The residue that sets this site apart is a tryptophan, set among other greasy side chains on the target, an SRPBCC domain-containing protein from Microbacteriaceae. The binder is an antibody Fv, made of a VH and a VL chain, and its residues are numbered sequentially along each chain.

Target sequence: MRLTFSASRTLPASAERVWQLLTEPEQFAVWFGTDQVAVPLDELEMDVRPGGKMRATMRLPGGGEIRWRGVYVEVRAPEFLSMGLSDQPDDDLGVPIEFSLDTVVGGTRLTIVQDRGGFSDEQVERTIAGYGSFLETMDRMLASG

Starting design: VH: QVQLVQSGAEVKKPGSSVKVSCKASGGTSSIPIVSWVRQAPGQGLEWMGWINTVIDKTNYAQKFQGRVIITADESSNTAYMELNSLKSEDTAVYYCAKALVIPGFRPKSPALNAFDIWGQGTMVTVSS VL: DIVLTQTPLSLPVSLGDQASISCRSSQSLLDDDGDNDLHWYLQKPGQSPKLLIYKASNRFSGVPDRFSGSGSGTDFTLKISRVEAEDLGVYFCSQFSFSKPMTFGAGTKLELK

Predicted structure:
Amino acid sequence: MRLTFSASRTLPASAERVWQLLTEPEQFAVWFGTDQVAVPLDELEMDVRPGGKMRATMRLPGGGEIRWRGVYVEVRAPEFLSMGLSDQPDDDLGVPIEFSLDTVVGGTRLTIVQDRGGFSDEQVERTIAGYGSFLETMDRMLASG
Amino acid sequence: QVQLVQSGAEVKKPGSSVKVSCKASGGTSSIPIVSWVRQAPGQGLEWMGWINTVIDKTNYAQKFQGRVIITADESSNTAYMELNSLKSEDTAVYYCAKALVIPGFRPKSPALNAFDIWGQGTMVTVSS
Amino acid sequence: DIVLTQTPLSLPVSLGDQASISCRSSQSLLDDDGDNDLHWYLQKPGQSPKLLIYKASNRFSGVPDRFSGSGSGTDFTLKISRVEAEDLGVYFCSQFSFSKPMTFGAGTKLELK
Repeated sequence: MRLTFSASRTLPASAERVWQLLTEPEQFAVWFGTDQVAVPLDELEMDVRPGGKMRATMRLPGGGEIRWRGVYVEVRAPEFLSMGLSDQPDDDLGVPIEFSLDTVVGGTRLTIVQDRGGFSDEQVERTIAGYGSFLETMDRMLASG
Repeated sequence: QVQLVQSGAEVKKPGSSVKVSCKASGGTSSIPIVSWVRQAPGQGLEWMGWINTVIDKTNYAQKFQGRVIITADESSNTAYMELNSLKSEDTAVYYCAKALVIPGFRPKSPALNAFDIWGQGTMVTVSS
Repeated sequence: DIVLTQTPLSLPVSLGDQASISCRSSQSLLDDDGDNDLHWYLQKPGQSPKLLIYKASNRFSGVPDRFSGSGSGTDFTLKISRVEAEDLGVYFCSQFSFSKPMTFGAGTKLELK
């Protein structure tokens, strides 16, 4: 059995609206960068279909960059999206990260599931905190509009 | 820009408790990792503890174990630090700070383990 | 706990001088990702600390390029190539990981001669 970890949040919107956050570049760029890093639209590519490619750049405080590449694996609008994602140019993409959207009272519960893949407890806790930032940014985006 | 706004100054008697709030406002208002740090007059910085607000996990400095309680209310984007059994040596400015974190999609993902935004500080004076 | 020892504790300067501050750690600060979890903050009188350098050598957003950090493992240095009046205050090194208590150096006061 593969060990995984997850983060989730109930967002105040329909699954279709949450799906737009995950799949439309102008919305994706906002929450993927939160208020912490820039994600320039002219470096963002999202071909959201099985086998489609994703590319994004995070410009960190102080001028460093993270260059992401990904491949979408499953795309079942508006309920489920999975993708491999890496910042390493030569790595395989590994076990896909999974995004599940469940309709619940009060909106849509978005759950992000990731394979543990040798992460230490510290790396898991850091990653869950990062997903928390993504989820809180999505919540704020939906509450304002 | 995100700001951390702390509750106002307090004057306390020895043996009592204080609870300081730290609310994120502006920007995303995200506070997934919050640390509490104090500074006695004329002294350096002393870490008290932190909370991972996503999983409600705390880690306290040994010096404060048993006297400090750090909590968070995600719905209000507010973290709290309560210090019990106050002594005159607890007179200090109390700061909250948030960490900048990026999810590690792979084990070698970059991470920023630094506190980029600090609250304005809350003066707590403990005197008879 | 990881002890951070800063030297000097007081550094008197004239404006325009180069300044150098040392931070030594009782244990290696190299994390699981291969980064050094050593950070530098500046605290001006009456203000909260502000982040200058993260992970030993990366300038935080808005920090002038006259500030630079270097070092690895246990020995770290913050340099200011030309001290300006706005640079005066107390500099702290700090270490933080999610698995160990956060600690600070005692501080280095950068002040006018």

That tryptophan is Trp68. In the starting model, VH Phe105 in CDR-H3 packs against it and against the target's Phe32, Leu85, Ile97, Tyr131 and Phe134. Around this core lie charged residues: Asp91 pairs with VH Arg106, Glu125 with VH Lys57, and Arg126 with VL Asp33. The structures and binding effects described here are plausible, but all are computed and none is measured.

### Variant 1: VH Ser30Thr, VH Ile102Arg, VL Phe98Leu

Summary for Ser30Thr, Ile102Arg and Phe98Leu together: a neutral change, as predicted. In CDR-H1, Ser30 hydrogen-bonds to the target's Ser133 and Glu136; Thr30 keeps only packing on Glu136, plus a backbone hydrogen bond to Asp35. In CDR-H3, Ile102 sits on Met58, while Arg102 also reaches Ile66 and forms a salt bridge with Asp87. In CDR-L3, Phe98 packs on Arg126, and Leu98 adds Glu125. The new charge pair may roughly offset the lost hydrogen bonds. The starting design remains the running best.

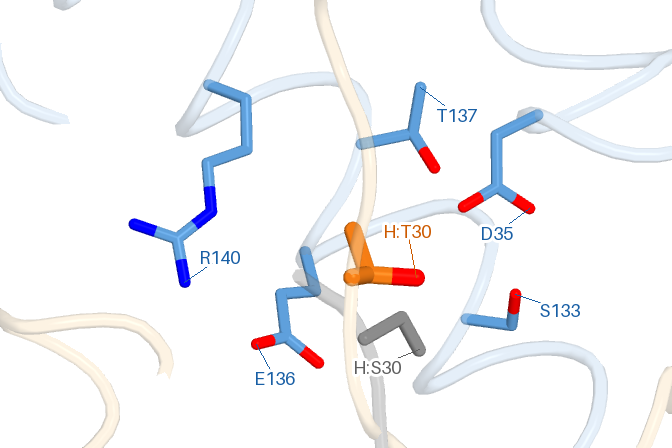
VH Ser30Thr, old side chain gray and new one orange, with target residues Asp35, Ser133, Glu136, Thr137 and Arg140 in blue. The close-ups each come from a single predicted structure, whose polar contacts are dashed; the text follows the consensus of the predictions, so the two can differ.

### Variant 2: VH Ile31Leu

Should Ile31Leu be adopted, the target is predicted to be held more tightly. The residue lies in CDR-H1, and both side chains only brush Glu136. The differences appear elsewhere: Ser30 gains a backbone hydrogen bond to Asp35, and VH Lys98 gains a salt bridge with the same residue, while Phe105 loses Phe32. Isoleucine and leucine are equally greasy and alike in size, so the direct contacts do not explain the gain. Leu31 is carried forward in the new running best.

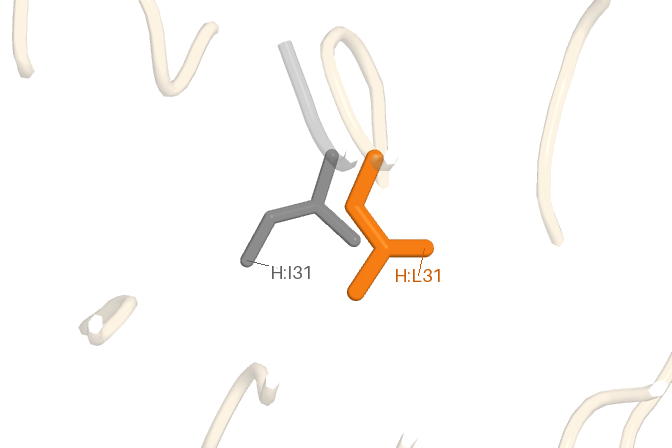
VH Ile31Leu, with no target residue close enough to be drawn.

### Variant 3: VH Asn52Tyr, VH Val54Leu, VH Pro107Arg

With Asn52Tyr, Val54Leu and Pro107Arg in place, predicted binding to the target is much weaker than for the running best. In CDR-H2, the Asn52 side chain hydrogen-bonds to the backbone of Glu125, but Tyr52 makes only slight contact there. Val54 packs on Ile128, Ala129 and Gly132; Leu54 shifts to Gly132 and Ser133. In CDR-H3, Pro107 packs on Phe119 and its backbone bonds to Gln123, whereas Arg107 rests on Gln88. The larger side chains probably fit less well, though the three effects cannot be separated. The running best stands.

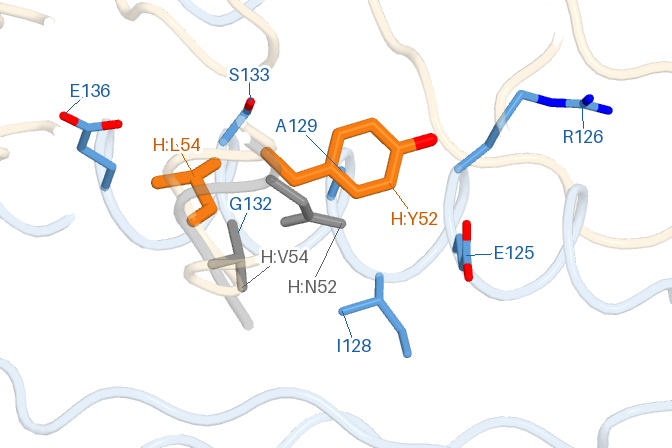
VH Asn52Tyr and Val54Leu, with target residues Glu125, Arg126, Ile128, Ala129, Gly132, Ser133 and Glu136.

### Variant 4: VH Pro103Ala

When Pro103Ala is introduced into the running best, binding to the target is predicted to be greatly weakened. Pro103, in CDR-H3, packs on Gly130, Tyr131 and Phe134. Ala103 keeps Gly130 and Phe134 but loses Tyr131, and Val54 lets go of Gly132. The smaller side chain probably gives up useful nonpolar contact here. The replacement is not carried forward.

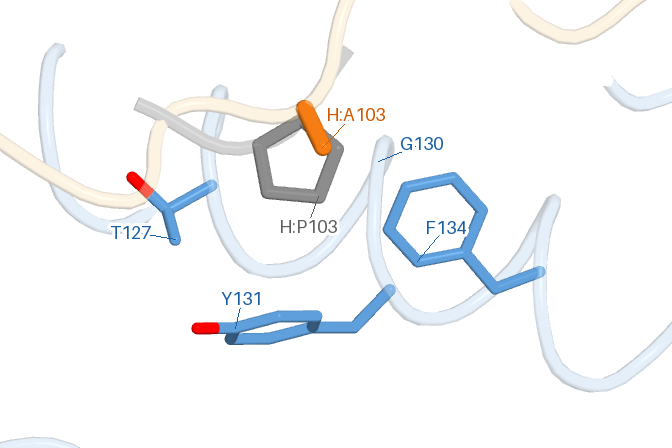
VH Pro103Ala, with target residues Thr127, Gly130, Tyr131 and Phe134.

### Variant 5: VH Pro103Ala, VH Leu112Ile

Pro103Ala with Leu112Ile yields a binder that, compared to the running best, is predicted to grip the target less firmly. Ala103 now has no lasting contact with the target, and residue 112, also in CDR-H3, has none before or after. VH Lys98 loses its salt bridge with Asp35. The penalty is smaller than for Pro103Ala alone, even though Ala103 touches less, so contacts at 103 do not fully explain the result. The running best is unchanged.

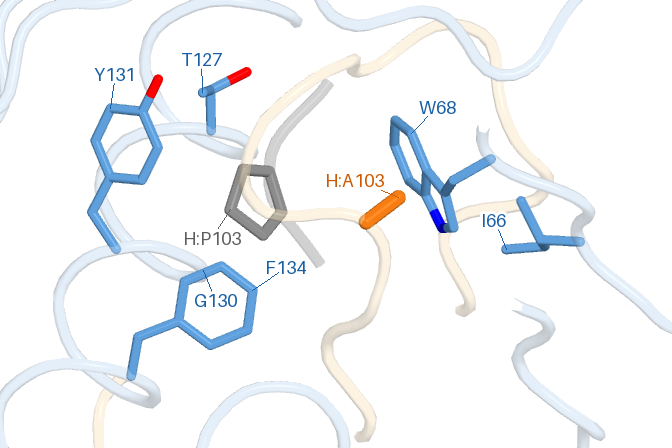
VH Pro103Ala, shown from the variant that also carries Leu112Ile, with target residues Ile66, Trp68, Thr127, Gly130, Tyr131 and Phe134.

### Variant 6: VH Gly104Asn, VH Leu112Ile, VH Asn113Asp

Should the binder carry Gly104Asn, Leu112Ile and Asn113Asp, its affinity for the target is expected to rise. All three sit in CDR-H3. Gly104 offers a backbone hydrogen bond to Gln114; Asn104 keeps it, adds another to Thr127, packs on Phe119 and hydrogen-bonds to Arg126. Ile112 gains packing on Pro61. Asn113 hardly meets Arg126, while Asp113 forms a salt bridge with it. Opposite charges at Arg126 plausibly help, but the credit belongs to the set. All three replacements join the running best.

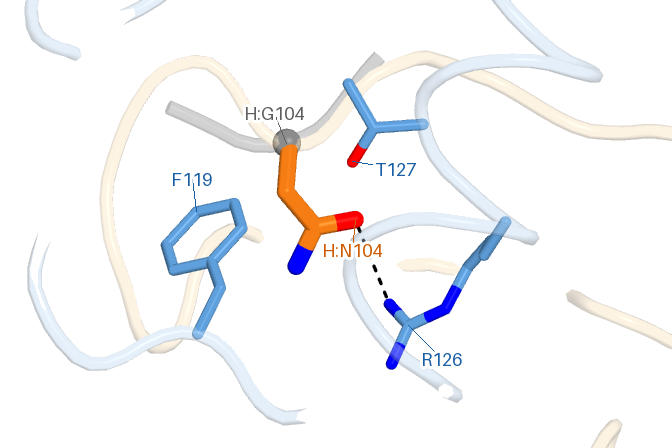
VH Gly104Asn, with target residues Phe119, Arg126 and Thr127.

### Variant 7: VH Pro103Ala, VL Ser99Thr

Summary for Pro103Ala with Ser99Thr: a predicted improvement. On this new background, Pro103 packs on Thr127, Gly130, Tyr131 and Phe134, and Ala103 loses only Thr127. In CDR-L3, Ser99 packs on and hydrogen-bonds to Glu122. Thr99 keeps both, adds a backbone hydrogen bond to Glu122, and extends to Asp121 and Glu125. Threonine's extra methyl group may account for the wider packing. Neither replacement is isolated, and both enter the running best.

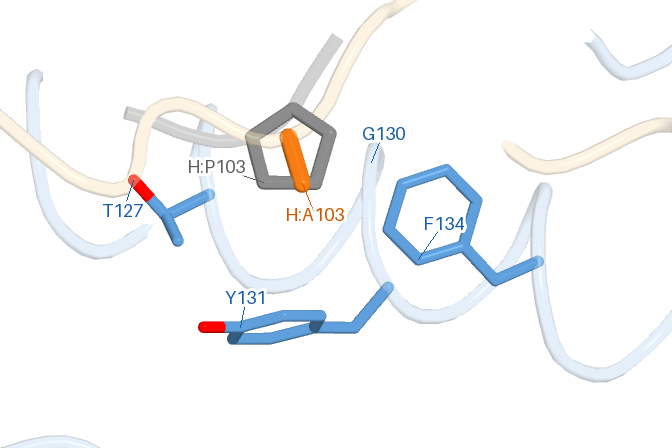
VH Pro103Ala, shown from the variant that also carries VL Ser99Thr, with target residues Thr127, Gly130, Tyr131 and Phe134.

### Variant 8: VH Asn52Arg, VH Leu100Phe

Should Asn52Arg and Leu100Phe be adopted, the target is predicted to be held much more weakly. Asn52 only grazes Glu125 and Ala129, while Arg52 forms a salt bridge with Glu125. In CDR-H3, Leu100 packs on Gln36 and Pro61; Phe100 keeps Gln36 but exchanges Pro61 for Val37. Pro32 loses Ala129, and Arg106 loses Leu85. The added charge pair seemingly does not repay the lost packing. The running best stands.

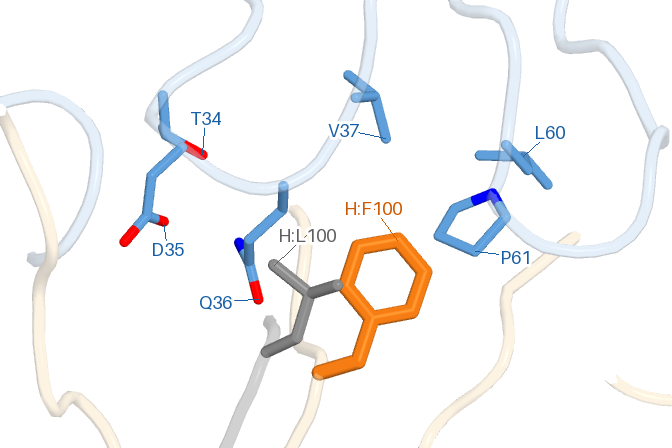
VH Leu100Phe, with target residues Thr34, Asp35, Gln36, Val37, Leu60 and Pro61.

### Variant 9: VH Pro32Asn

With Pro32Asn in place, binding to the target is predicted to be weaker than for the running best. In CDR-H1, Pro32 packs on Ala129 and Ser133. Asn32 hydrogen-bonds to Ser133 but loses Ala129, and Lys98 loses its salt bridge with Asp35. A polar side chain is probably a poor partner for Ala129. Pro32 stays.

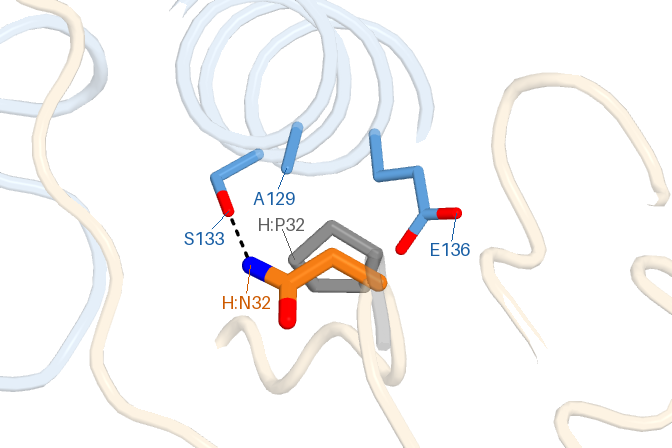
VH Pro32Asn, with target residues Ala129, Ser133 and Glu136.

### Variant 10: VH Thr28Ile, VH Asn52Arg, VL Asp32Ser

When Thr28Ile, Asn52Arg and Asp32Ser are introduced into the running best, predicted binding to the target is greatly weakened. In CDR-H1, Thr28 packs on Thr137, and Ile28 extends to Arg140 and Met141. Arg52 pairs with Glu125 and also hydrogen-bonds to its backbone. In CDR-L1, Asp32 hydrogen-bonds to Ser120 and packs on Gln123, but Ser32 holds neither firmly, perhaps because it is shorter. The blame cannot be divided, and the running best is kept.

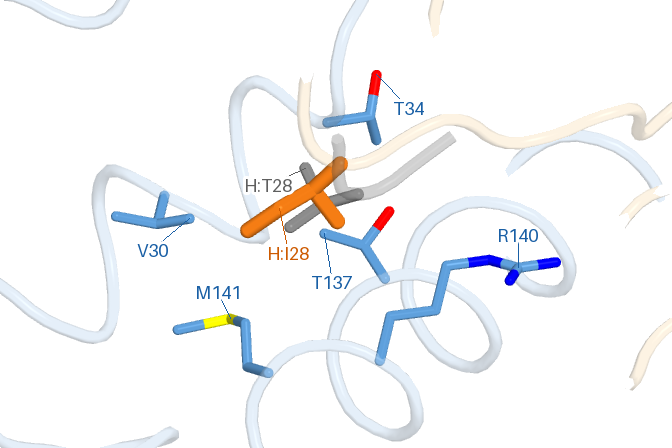
VH Thr28Ile, shown from the variant with VH Asn52Arg and VL Asp32Ser, with target residues Val30, Thr34, Thr137, Arg140 and Met141.

### Variant 11: VH Thr28Ile, VH Asn52Arg, VH Leu100Phe

Thr28Ile, Asn52Arg and Leu100Phe together yield a binder that, compared to the running best, is predicted to grip the target far less firmly. Ile28 again adds Arg140 and Met141, and Phe100 keeps Gln36 and Pro61 while adding Val37. Arg52 pairs with Glu125, but Lys57 loses its own salt bridge there. The two positive side chains may compete for one acid. Nothing is carried forward.

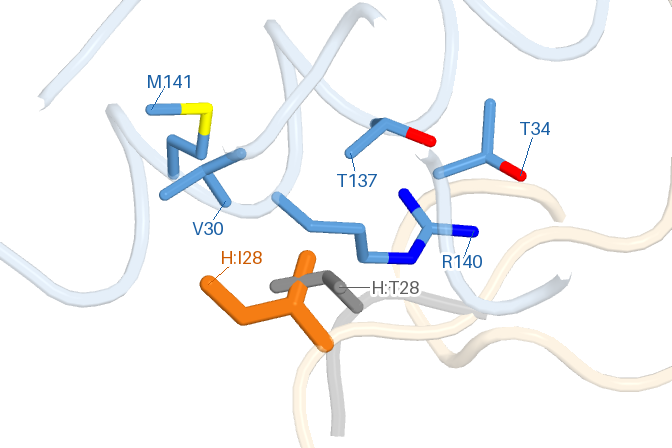
VH Thr28Ile, shown from the variant with VH Asn52Arg and Leu100Phe, with target residues Val30, Thr34, Thr137, Arg140 and Met141.

### Variant 12: VH Asn52Arg, VH Leu100Phe, VL Asp32Ser

Should the binder carry Asn52Arg, Leu100Phe and Asp32Ser, its affinity for the target is expected to fall. Arg52 again pairs with Glu125 while Lys57 loses it, and Val54 loses Ile128. Phe100 holds Gln36, Val37 and Pro61; Ser32 only skims Ser120. Exchanging one Glu125 salt bridge for another probably brings little net benefit. The drop is smaller than for Asn52Arg with Leu100Phe alone, which the contacts do not clearly explain. The running best stays.

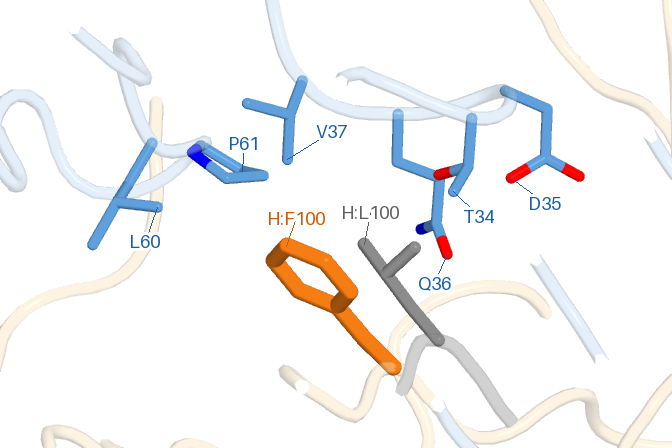
VH Leu100Phe, shown from the variant with VH Asn52Arg and VL Asp32Ser, with target residues Thr34, Asp35, Gln36, Val37, Leu60 and Pro61.

### Variant 13: VH Thr28Ile, VH Ala111Gly

Summary for Thr28Ile with Ala111Gly: a large predicted setback. Ile28 gains Arg140 and Met141 as before. In CDR-H3, Ala111 and Gly111 both make only marginal contact with Arg126. Phe105 loses Phe134, and Arg106 loses Leu85. Weaker packing around the central phenylalanine may contribute, though which replacement causes it is unclear. The running best remains.

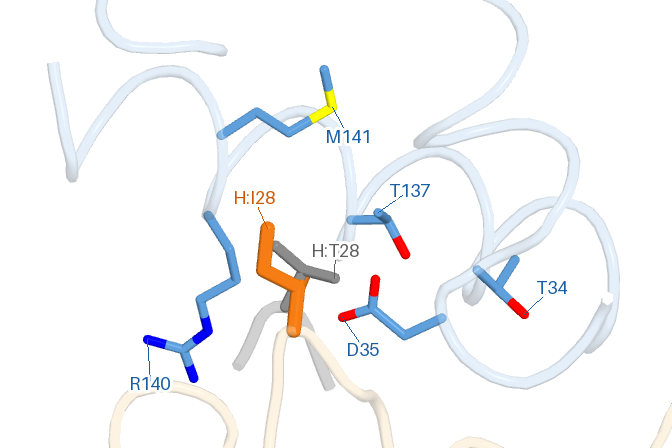
VH Thr28Ile, shown from the variant with VH Ala111Gly, with target residues Thr34, Asp35, Thr137, Arg140 and Met141.

### Variant 14: VH Leu31Met, VH Leu100Thr

Should Leu31Met and Leu100Thr be adopted, the target is predicted to be held about equally tightly. Residue 31 keeps its backbone hydrogen bond to Glu136. Leu100 packs on Gln36 and Pro61, and Thr100 keeps only Gln36, as might be expected of a smaller, more polar side chain. Lys98 loses its salt bridge with Asp35, while VL Tyr54 gains packing on Pro61. The running best is retained.

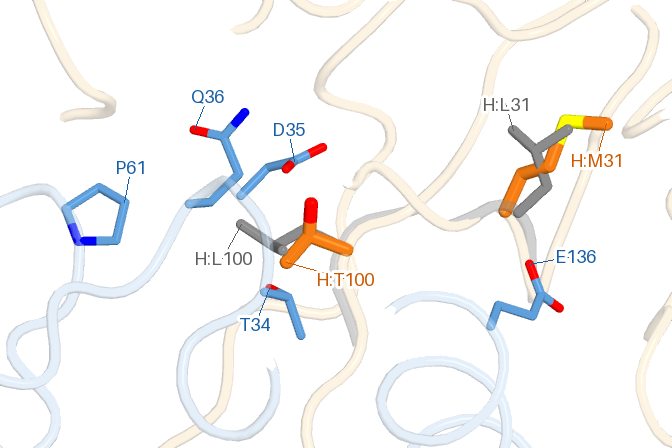
VH Leu31Met and Leu100Thr, with target residues Thr34, Asp35, Gln36, Pro61 and Glu136.

### The overall best

The best design is the one reached with variant 7. It carries VH Ile31Leu, Pro103Ala, Gly104Asn, Leu112Ile and Asn113Asp, plus VL Ser99Thr, and is predicted to bind far better than the starting design.

Final design: VH: QVQLVQSGAEVKKPGSSVKVSCKASGGTSSLPIVSWVRQAPGQGLEWMGWINTVIDKTNYAQKFQGRVIITADESSNTAYMELNSLKSEDTAVYYCAKALVIANFRPKSPAIDAFDIWGQGTMVTVSS VL: DIVLTQTPLSLPVSLGDQASISCRSSQSLLDDDGDNDLHWYLQKPGQSPKLLIYKASNRFSGVPDRFSGSGSGTDFTLKISRVEAEDLGVYFCSQFSFTKPMTFGAGTKLELK

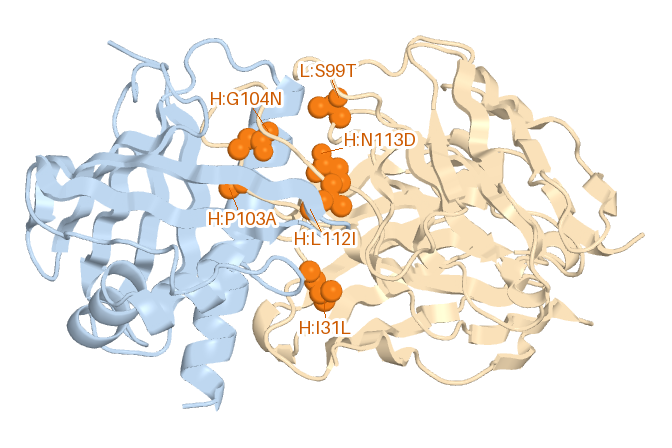
The whole final complex, target pale blue and binder pale orange, with the side chains that differ from the start as orange spheres.

### What this target wants from a binder

The predictions favor a CDR-H3 that carries most of the interface. Its center is an aromatic side chain at VH 105, packed among Trp68, Phe32, Leu85, Ile97, Tyr131 and Phe134; this position is never varied, so its importance is inferred from contacts alone. Beside it, a positive charge at VH 106 suits Asp91, and negative charges at VH 113 and VL 33 suit Arg126. Asn104 and Asp113 arrive together with Ile112, so their separate worth is unknown.

At the edges, VH 32 favors a nonpolar side chain against Ala129, and VH 31 favors leucine over isoleucine. Threonine at VL 99 suits Glu122, though it is tested only alongside Pro103Ala. Alanine at VH 103 depends on its surroundings: it is unfavorable on the earlier background, yet part of the best design. VH 100 tolerates threonine when paired with Leu31Met, while phenylalanine there is tried only alongside Asn52Arg.

The predictions advise against Asn52Arg, whose salt bridge with Glu125 never accompanies a gain, and against Thr28Ile, whose added packing never does either. Both are always tested in combination, so the caution is firm for the sets and softer for each replacement alone. The broader lesson is that a new contact at the edge is worth little if packing elsewhere is lost.